Mutations in a minibinder against YtxJ

The target was the bacillithiol system redox-active protein YtxJ, from Bacteroidota.

Target sequence: MDRRDLNEASQLNEIDANSLEGKGVLIFKHSTRCIISKMVWSNLSSDWSNDLEDLPVYFLDLISNRALSQQVAERYGVYHESPQALLIKGGKCVYHDSHHGINHNEIKNLVNA

Starting binder sequence: SLDELSPGERVLFFATNRFLARMPPDSPPRRIVREFRRAIAPLRRSGALAGVSERTIRMVVAFVVGKLAHEAAQ

Predicted complex (target, then binder):
Amino acid sequence: MDRRDLNEASQLNEIDANSLEGKGVLIFKHSTRCIISKMVWSNLSSDWSNDLEDLPVYFLDLISNRALSQQVAERYGVYHESPQALLIKGGKCVYHDSHHGINHNEIKNLVNA
Amino acid sequence: SLDELSPGERVLFFATNRFLARMPPDSPPRRIVREFRRAIAPLRRSGALAGVSERTIRMVVAFVVGKLAHEAAQ
Repeated sequence: MDRRDLNEASQLNEIDANSLEGKGVLIFKHSTRCIISKMVWSNLSSDWSNDLEDLPVYFLDLISNRALSQQVAERYGVYHESPQALLIKGGKCVYHDSHHGINHNEIKNLVNA
Repeated sequence: SLDELSPGERVLFFATNRFLARMPPDSPPRRIVREFRRAIAPLRRSGALAGVSERTIRMVVAFVVGKLAHEAAQ
């Protein structure tokens, strides 16, 4: 898995740039002290397929980066939730979901579309 | 990693994952709640969930119900 930390606003420019080609970029908003965030990530990543091996995943820790989380919501027009996954392709959010709705197969299908 | 979870929260995490693996996704929500609370009751009585609030347990229950409903819709 291509895992990265999202902790600076300038990285949103690199996310958009990286999203113009290939499979896109996944942003995962989480709290490191939240059992729900841990369970959501565990379920999403348990069958991390070869199709997703090279998908960049930016982890946004909400304890340390509240303002950046708001900037993500404003930039992509997606109301903030926690935990939340956003798939960015072509500089736009093409998929988002939160909590129990986050689904590996939906992400996999959109990555391959 | 689970480093930032308390010991009781780690116990709840693993118990929840075991429950999700065995519970039929199309079960009625009231049965899911009852069976989940029944599954963790021995852990609560033994003190294995010490420090885990009822609010946290309710949040986990809501997550379990929603996850199984989502899987049933797939």

All structures and outcomes here were predicted computationally, and none was tested by experiment.

The first mutant changed T to D at position 56, in the binder's third helix, where threonine only grazed the target's I35. It was predicted to bind more tightly and became the template, the design on which further mutations were made. D56 packed against I35 and the binder shifted, its S1 trading a backbone hydrogen bond to target K38 for others to S42, S45 and S46. Aspartate is no natural partner for isoleucine, so the gain may have come from this repositioning.

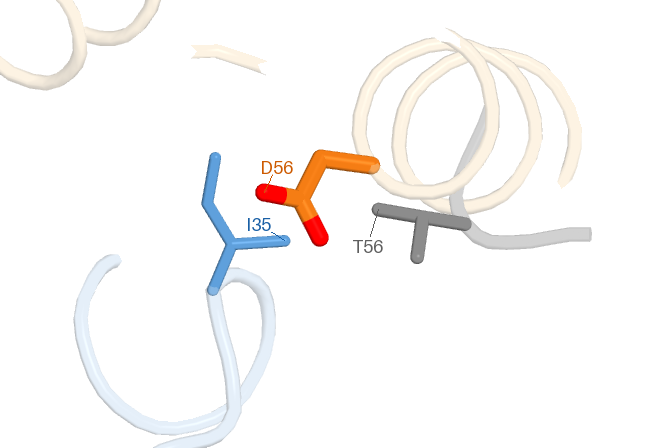
T to D at position 56 beside target I35, with the old side chain gray, the new one orange and the target blue. Dashes in these pictures mark polar contacts in a single prediction; the text counts only contacts that most of the models share.

Next came L to E at position 5, in the binder's N-terminal loop, where leucine lay against the target's K38. Predicted affinity fell sharply. The binder could no longer be placed reliably. Although glutamate might have paired with the lysine's charge, nonpolar character seemed to matter more here.

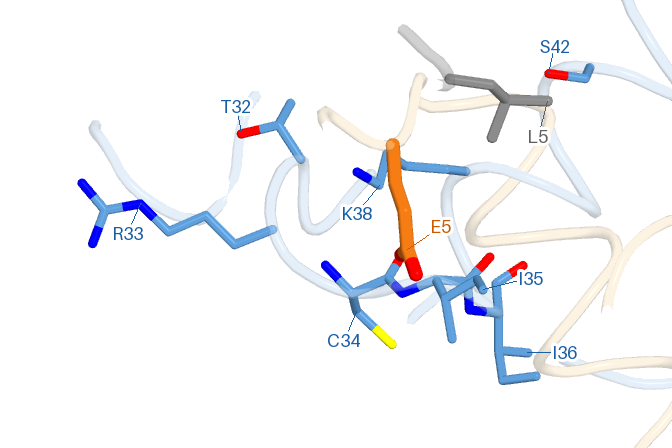
L to E at position 5, overlaid on the template's pose, with target T32 to I36, K38 and S42.

The same leucine on target K38 was then changed from L to V at position 5. The modelled interaction was about as strong as before, and the template was kept. Valine made no lasting contact and binder S1 lost its bonds to the target serines, but the binder's F13 and M59 gained packing on target I35, perhaps in compensation.

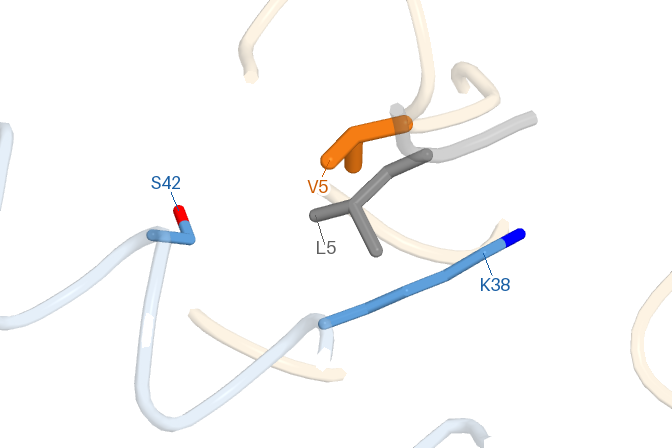
L to V at position 5, with target K38 and S42.

A double mutant combined L to R at position 12, in the first helix, with D to N at position 56. The leucine had brushed the target's I35, and the aspartate had packed against it. This mutant was predicted to bind far more weakly. It had no dependable binding mode, and the effects of the two mutations could not be separated.

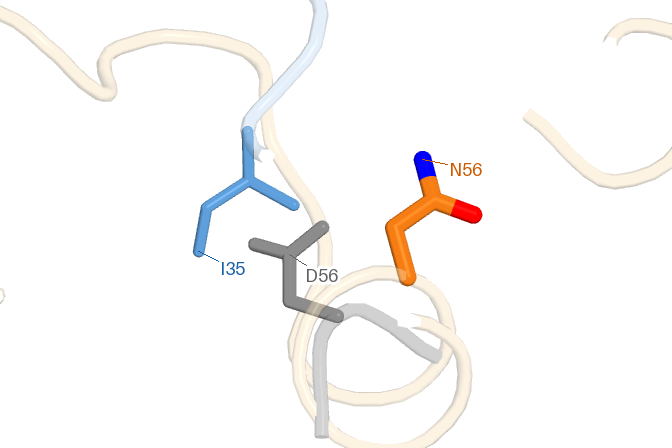
D to N at position 56, with target I35.

F to K at position 63 replaced a third-helix ring that rested on the target's I36, V40 and H100. The modelled interaction got much weaker. Lysine kept only the I36 contact, probably because a slender, charged chain could not cover this broad, largely nonpolar patch.

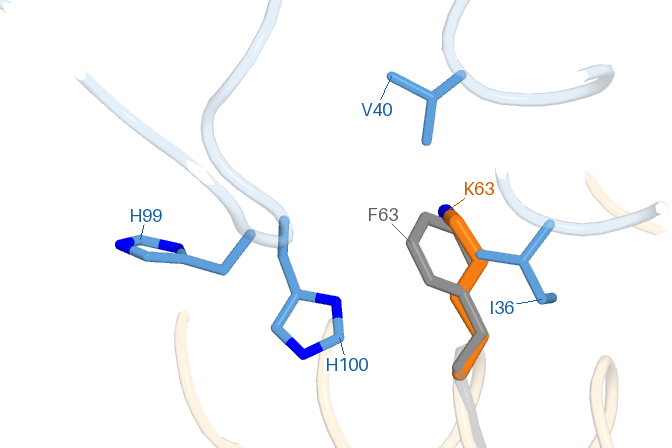
F to K at position 63, with target I36, V40, H99 and H100.

D to L at position 56 put a hydrophobic residue in place of the aspartate lying against target I35. Predicted affinity fell. Leucine still packed there, but the binder moved, and its S1 left the target serines for K38, as in the starting design. The way this position seated the binder appeared to count for more than a hydrophobic match.

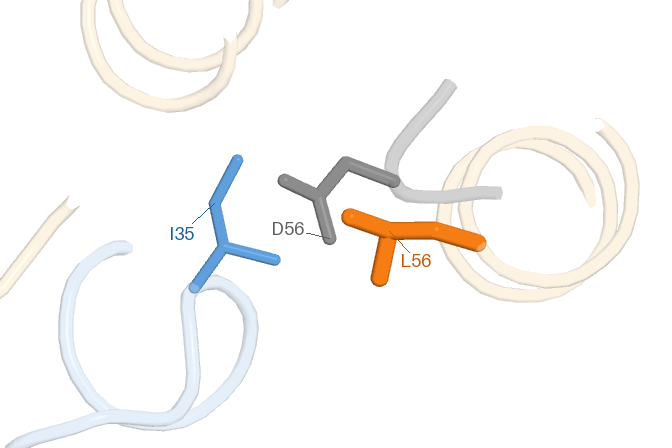
D to L at position 56, with target I35.

With L to N at position 5, a neutral amide replaced the leucine on the target's K38. The mutant was predicted to bind much more weakly. No well-defined complex emerged, which suggested that polarity, even without charge, was poorly tolerated here.

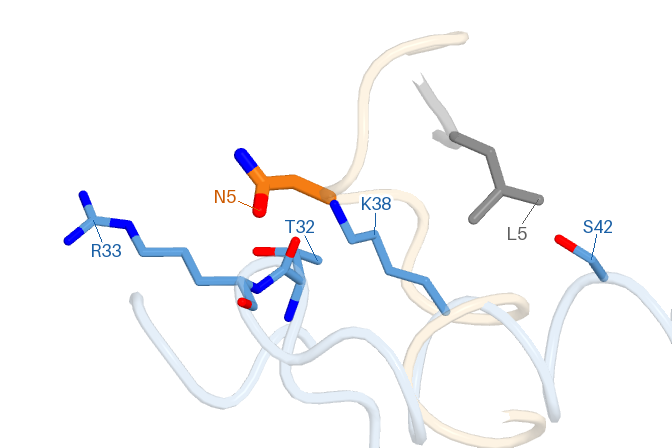
L to N at position 5, overlaid on the template's pose, with target T32, R33, K38 and S42.

L to I at position 2 altered a loop residue that only skimmed the target's S42 and S46. Predicted affinity was essentially unchanged, and the template stayed. Isoleucine made just a glancing contact with target T32, consistent with a peripheral position.

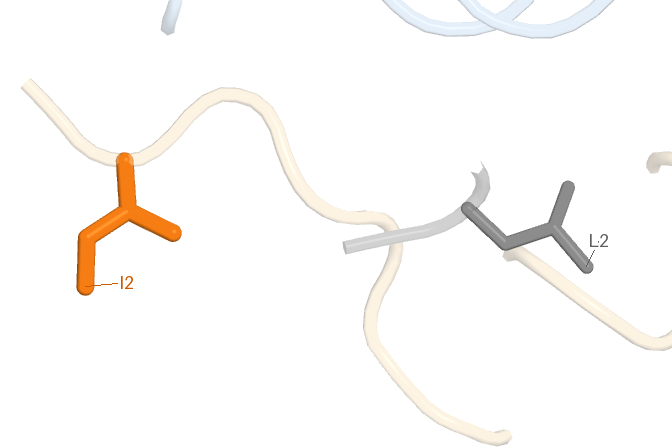
L to I at position 2, with the template overlaid on the new pose and no target residue near enough to draw.

F to I at position 63 exchanged the ring on target I36, V40 and H100 for a branched aliphatic chain. Predicted affinity dropped steeply. Like lysine, isoleucine held I36 but lost the other two. Hydrophobicity alone was apparently insufficient without the ring's reach and flat face.

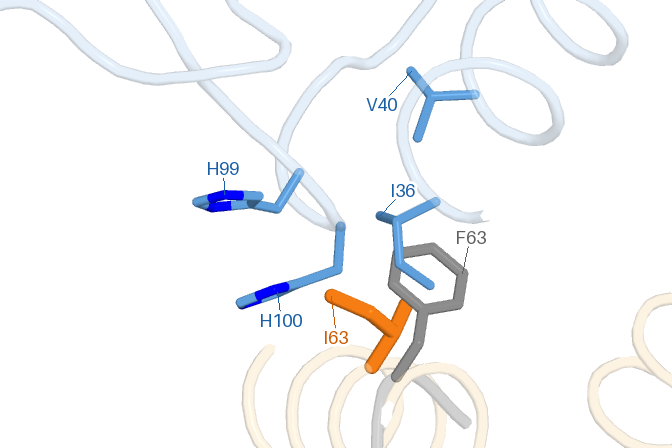
F to I at position 63, with target I36, V40, H99 and H100.

L to V at position 2 shortened the leucine that lightly touched target S42 and S46. The modelled interaction held about level, and the mutation was not kept. Valine barely reached S42, again suggesting that this side chain contributed little.

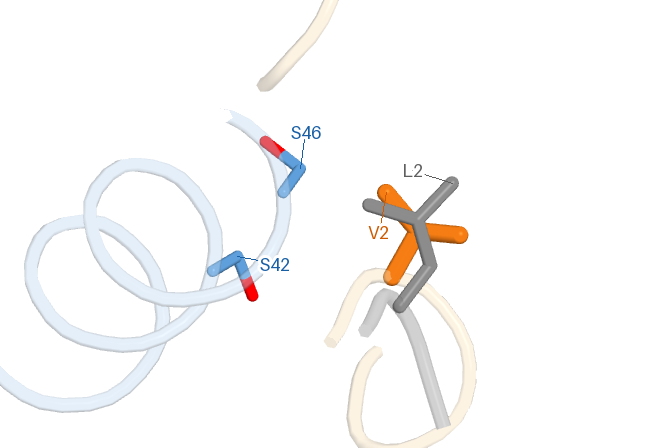
L to V at position 2, with target S42 and S46.

D to G at position 56 removed the side chain packed against the target's I35. The mutant was predicted to bind more weakly. Glycine hardly met I35, although the binder's E9 gained packing there. The lost side chain and glycine's low helix propensity could both have contributed.

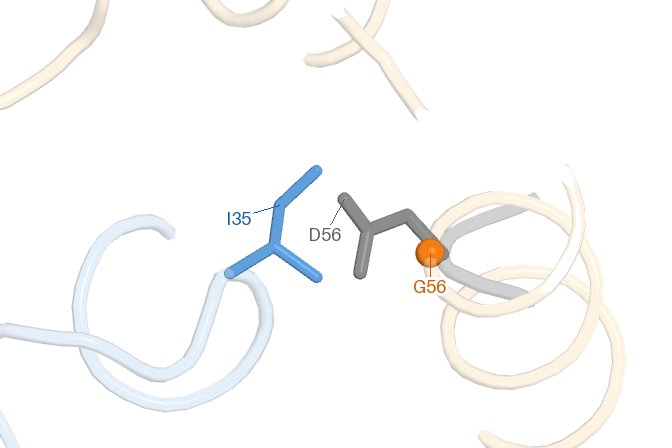
D to G at position 56, with target I35.

N to L at position 17 was paired with F to M at position 63. The asparagine, in the first helix, had hydrogen-bonded to target N43, while the ring had covered I36, V40 and H100. The modelled interaction got weaker. Leucine, unable to form that bond, only brushed N43, and methionine retained just I36. Either loss could have been responsible.

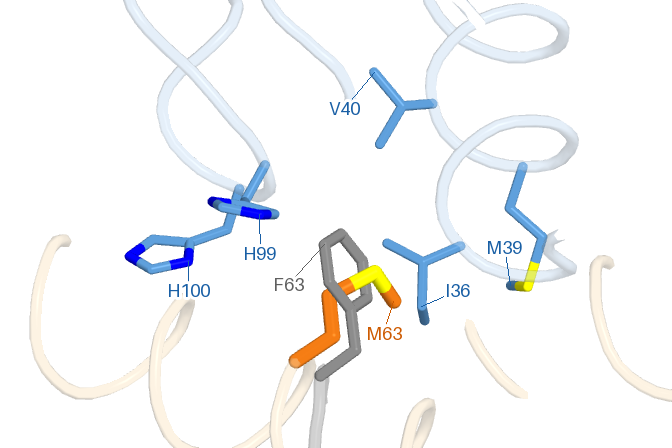
F to M at position 63, with target I36, M39, V40, H99 and H100.

Another mutant changed D to I at position 56, where aspartate sat against target I35. Predicted affinity fell a long way. With no reliable placement of the binder, there were no contacts to explain why, though beta-branched side chains tend to sit poorly in helices.

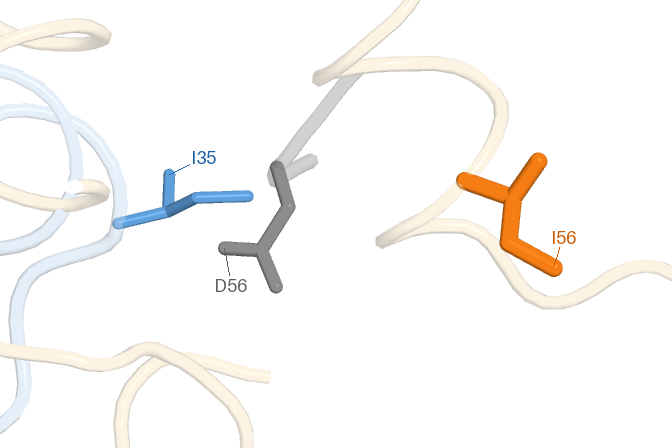
D to I at position 56, overlaid on the template's pose, with target I35.

E to N at position 4 replaced a loop glutamate that hydrogen-bonded to the target's H30 and leaned on K38. The mutant was predicted to bind about as tightly as the template, which was retained. Asparagine kept the K38 packing and bonded to target S42 instead, so one polar contact plausibly stood in for another.

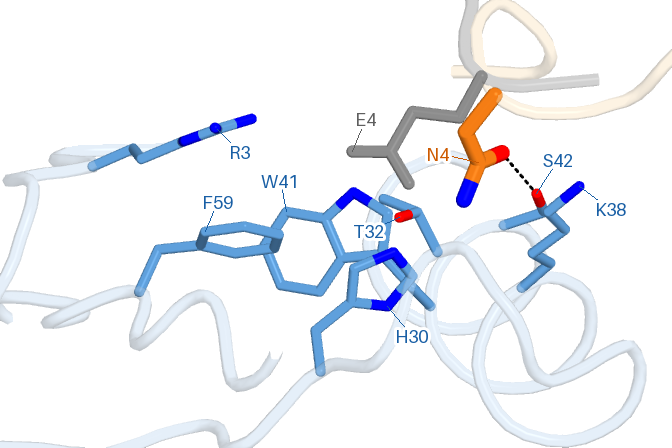
E to N at position 4, with target R3, H30, T32, K38, W41, S42 and F59.

Two first-helix residues were enlarged together, F to W at position 13 and N to F at position 17. Binder F13 had packed against target M39, S42 and N43, and binder N17 had hydrogen-bonded to N43. Predicted affinity fell. Tryptophan kept the packing and added a hydrogen bond to the M39 backbone, while F17 lay against N43 without bonding. The lost bond or the extra bulk may have been costly, but neither mutation was tested alone.

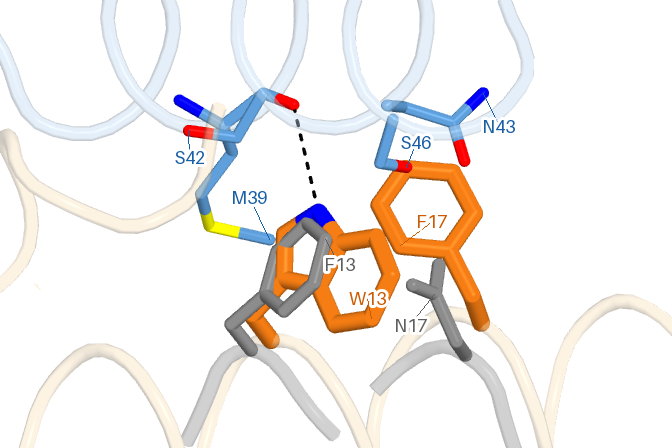
F to W at position 13 and N to F at position 17, with target M39, S42, N43 and S46.

In the third helix, M to A at position 59 came with H to R at position 70. Methionine had rested on the target's I36, and histidine on H100. The modelled interaction got stronger, and this mutant became the template. Alanine still touched I36, while arginine formed a salt bridge with target D97 and packed against G101. The new charge pair was a plausible cause, although the smaller residue at 59 may also have helped.

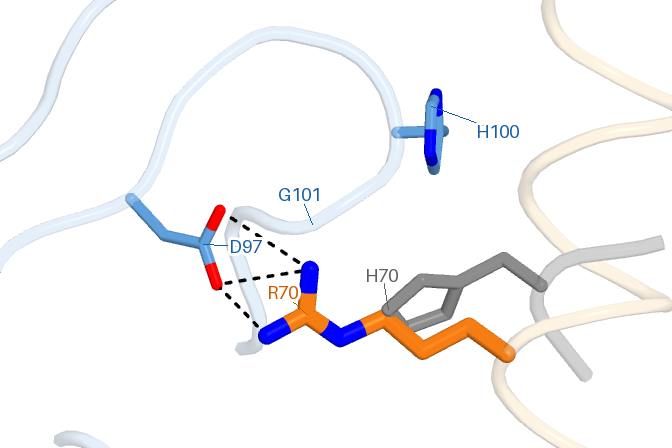
H to R at position 70, with target D97, H100 and G101.

E to Y at position 9 replaced a first-helix glutamate that packed against target I35 and formed a salt bridge with K38. The mutant was predicted to bind far more weakly. Tyrosine kept the I35 contact but could not supply the charge. The binder shifted, and its E4 gave up the hydrogen bond to target H30 and paired with K38. The original salt bridge had probably helped hold the binder in register.

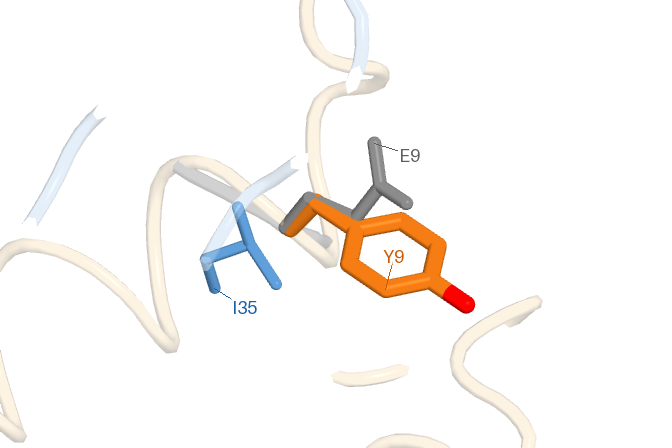
E to Y at position 9, with the template overlaid on the new pose, beside target I35.

L to F at position 5 put an aromatic ring in place of the leucine on the target's K38. Predicted affinity rose, and the mutation was kept. Phenylalanine spread across target K38, M39 and S42, and binder F63 gained packing on M39. The wider nonpolar contact seemed to outweigh the loss of binder S1's backbone bonds to target S42 and S45.

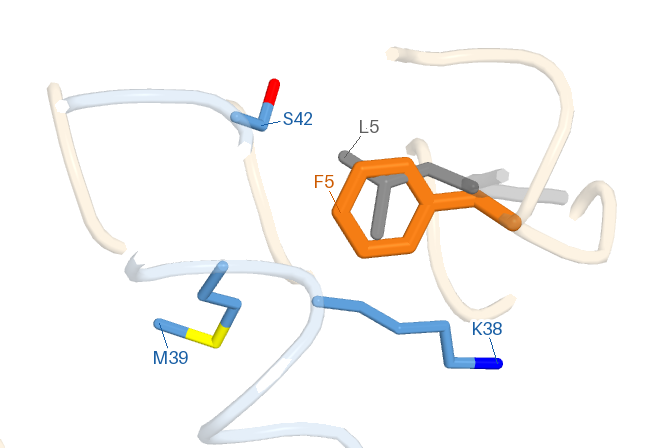
L to F at position 5, with target K38, M39 and S42.

That mutant was the best design overall, with a confidently modelled interface, and was predicted to bind far more tightly than the starting binder. It carried L to F at position 5, T to D at position 56, M to A at position 59 and H to R at position 70.

Final binder sequence: SLDEFSPGERVLFFATNRFLARMPPDSPPRRIVREFRRAIAPLRRSGALAGVSERDIRAVVAFVVGKLAREAAQ

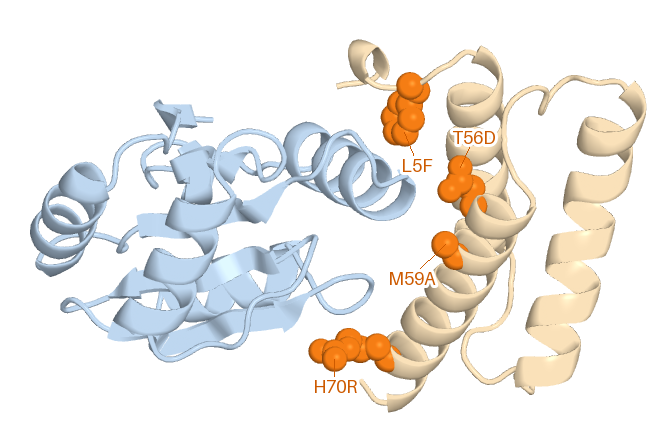
The final complex, with the target pale blue, the binder pale orange and the side chains that differ from the start as orange spheres.

Taken together, the predictions favored nonpolar cover over the target helix running from I35 to N43, edged with polar contacts. On the binder, F5, F13, T16, V60 and F63 converged on the target's M39. Position 63 was best as phenylalanine, which reached target V40 and H100 where the nonaromatic replacements did not. Position 5 called for a hydrophobic residue, with phenylalanine the best tried. Position 56 preferred aspartate despite lying against target I35, for reasons its own contacts left unclear.

Around that core, the favored binder paired E9 with target K38, N17 with target N43 and R70 with target D97, although positions 17 and 70 were only changed in double mutants. Alanine sufficed at binder position 59 alongside R70, and positions 2 and 4 tolerated the modest changes tried. The predictions argued against polar residues at 5, replacing the acid at 9 with tyrosine, putting leucine, isoleucine or glycine at 56, and giving up the ring at 63.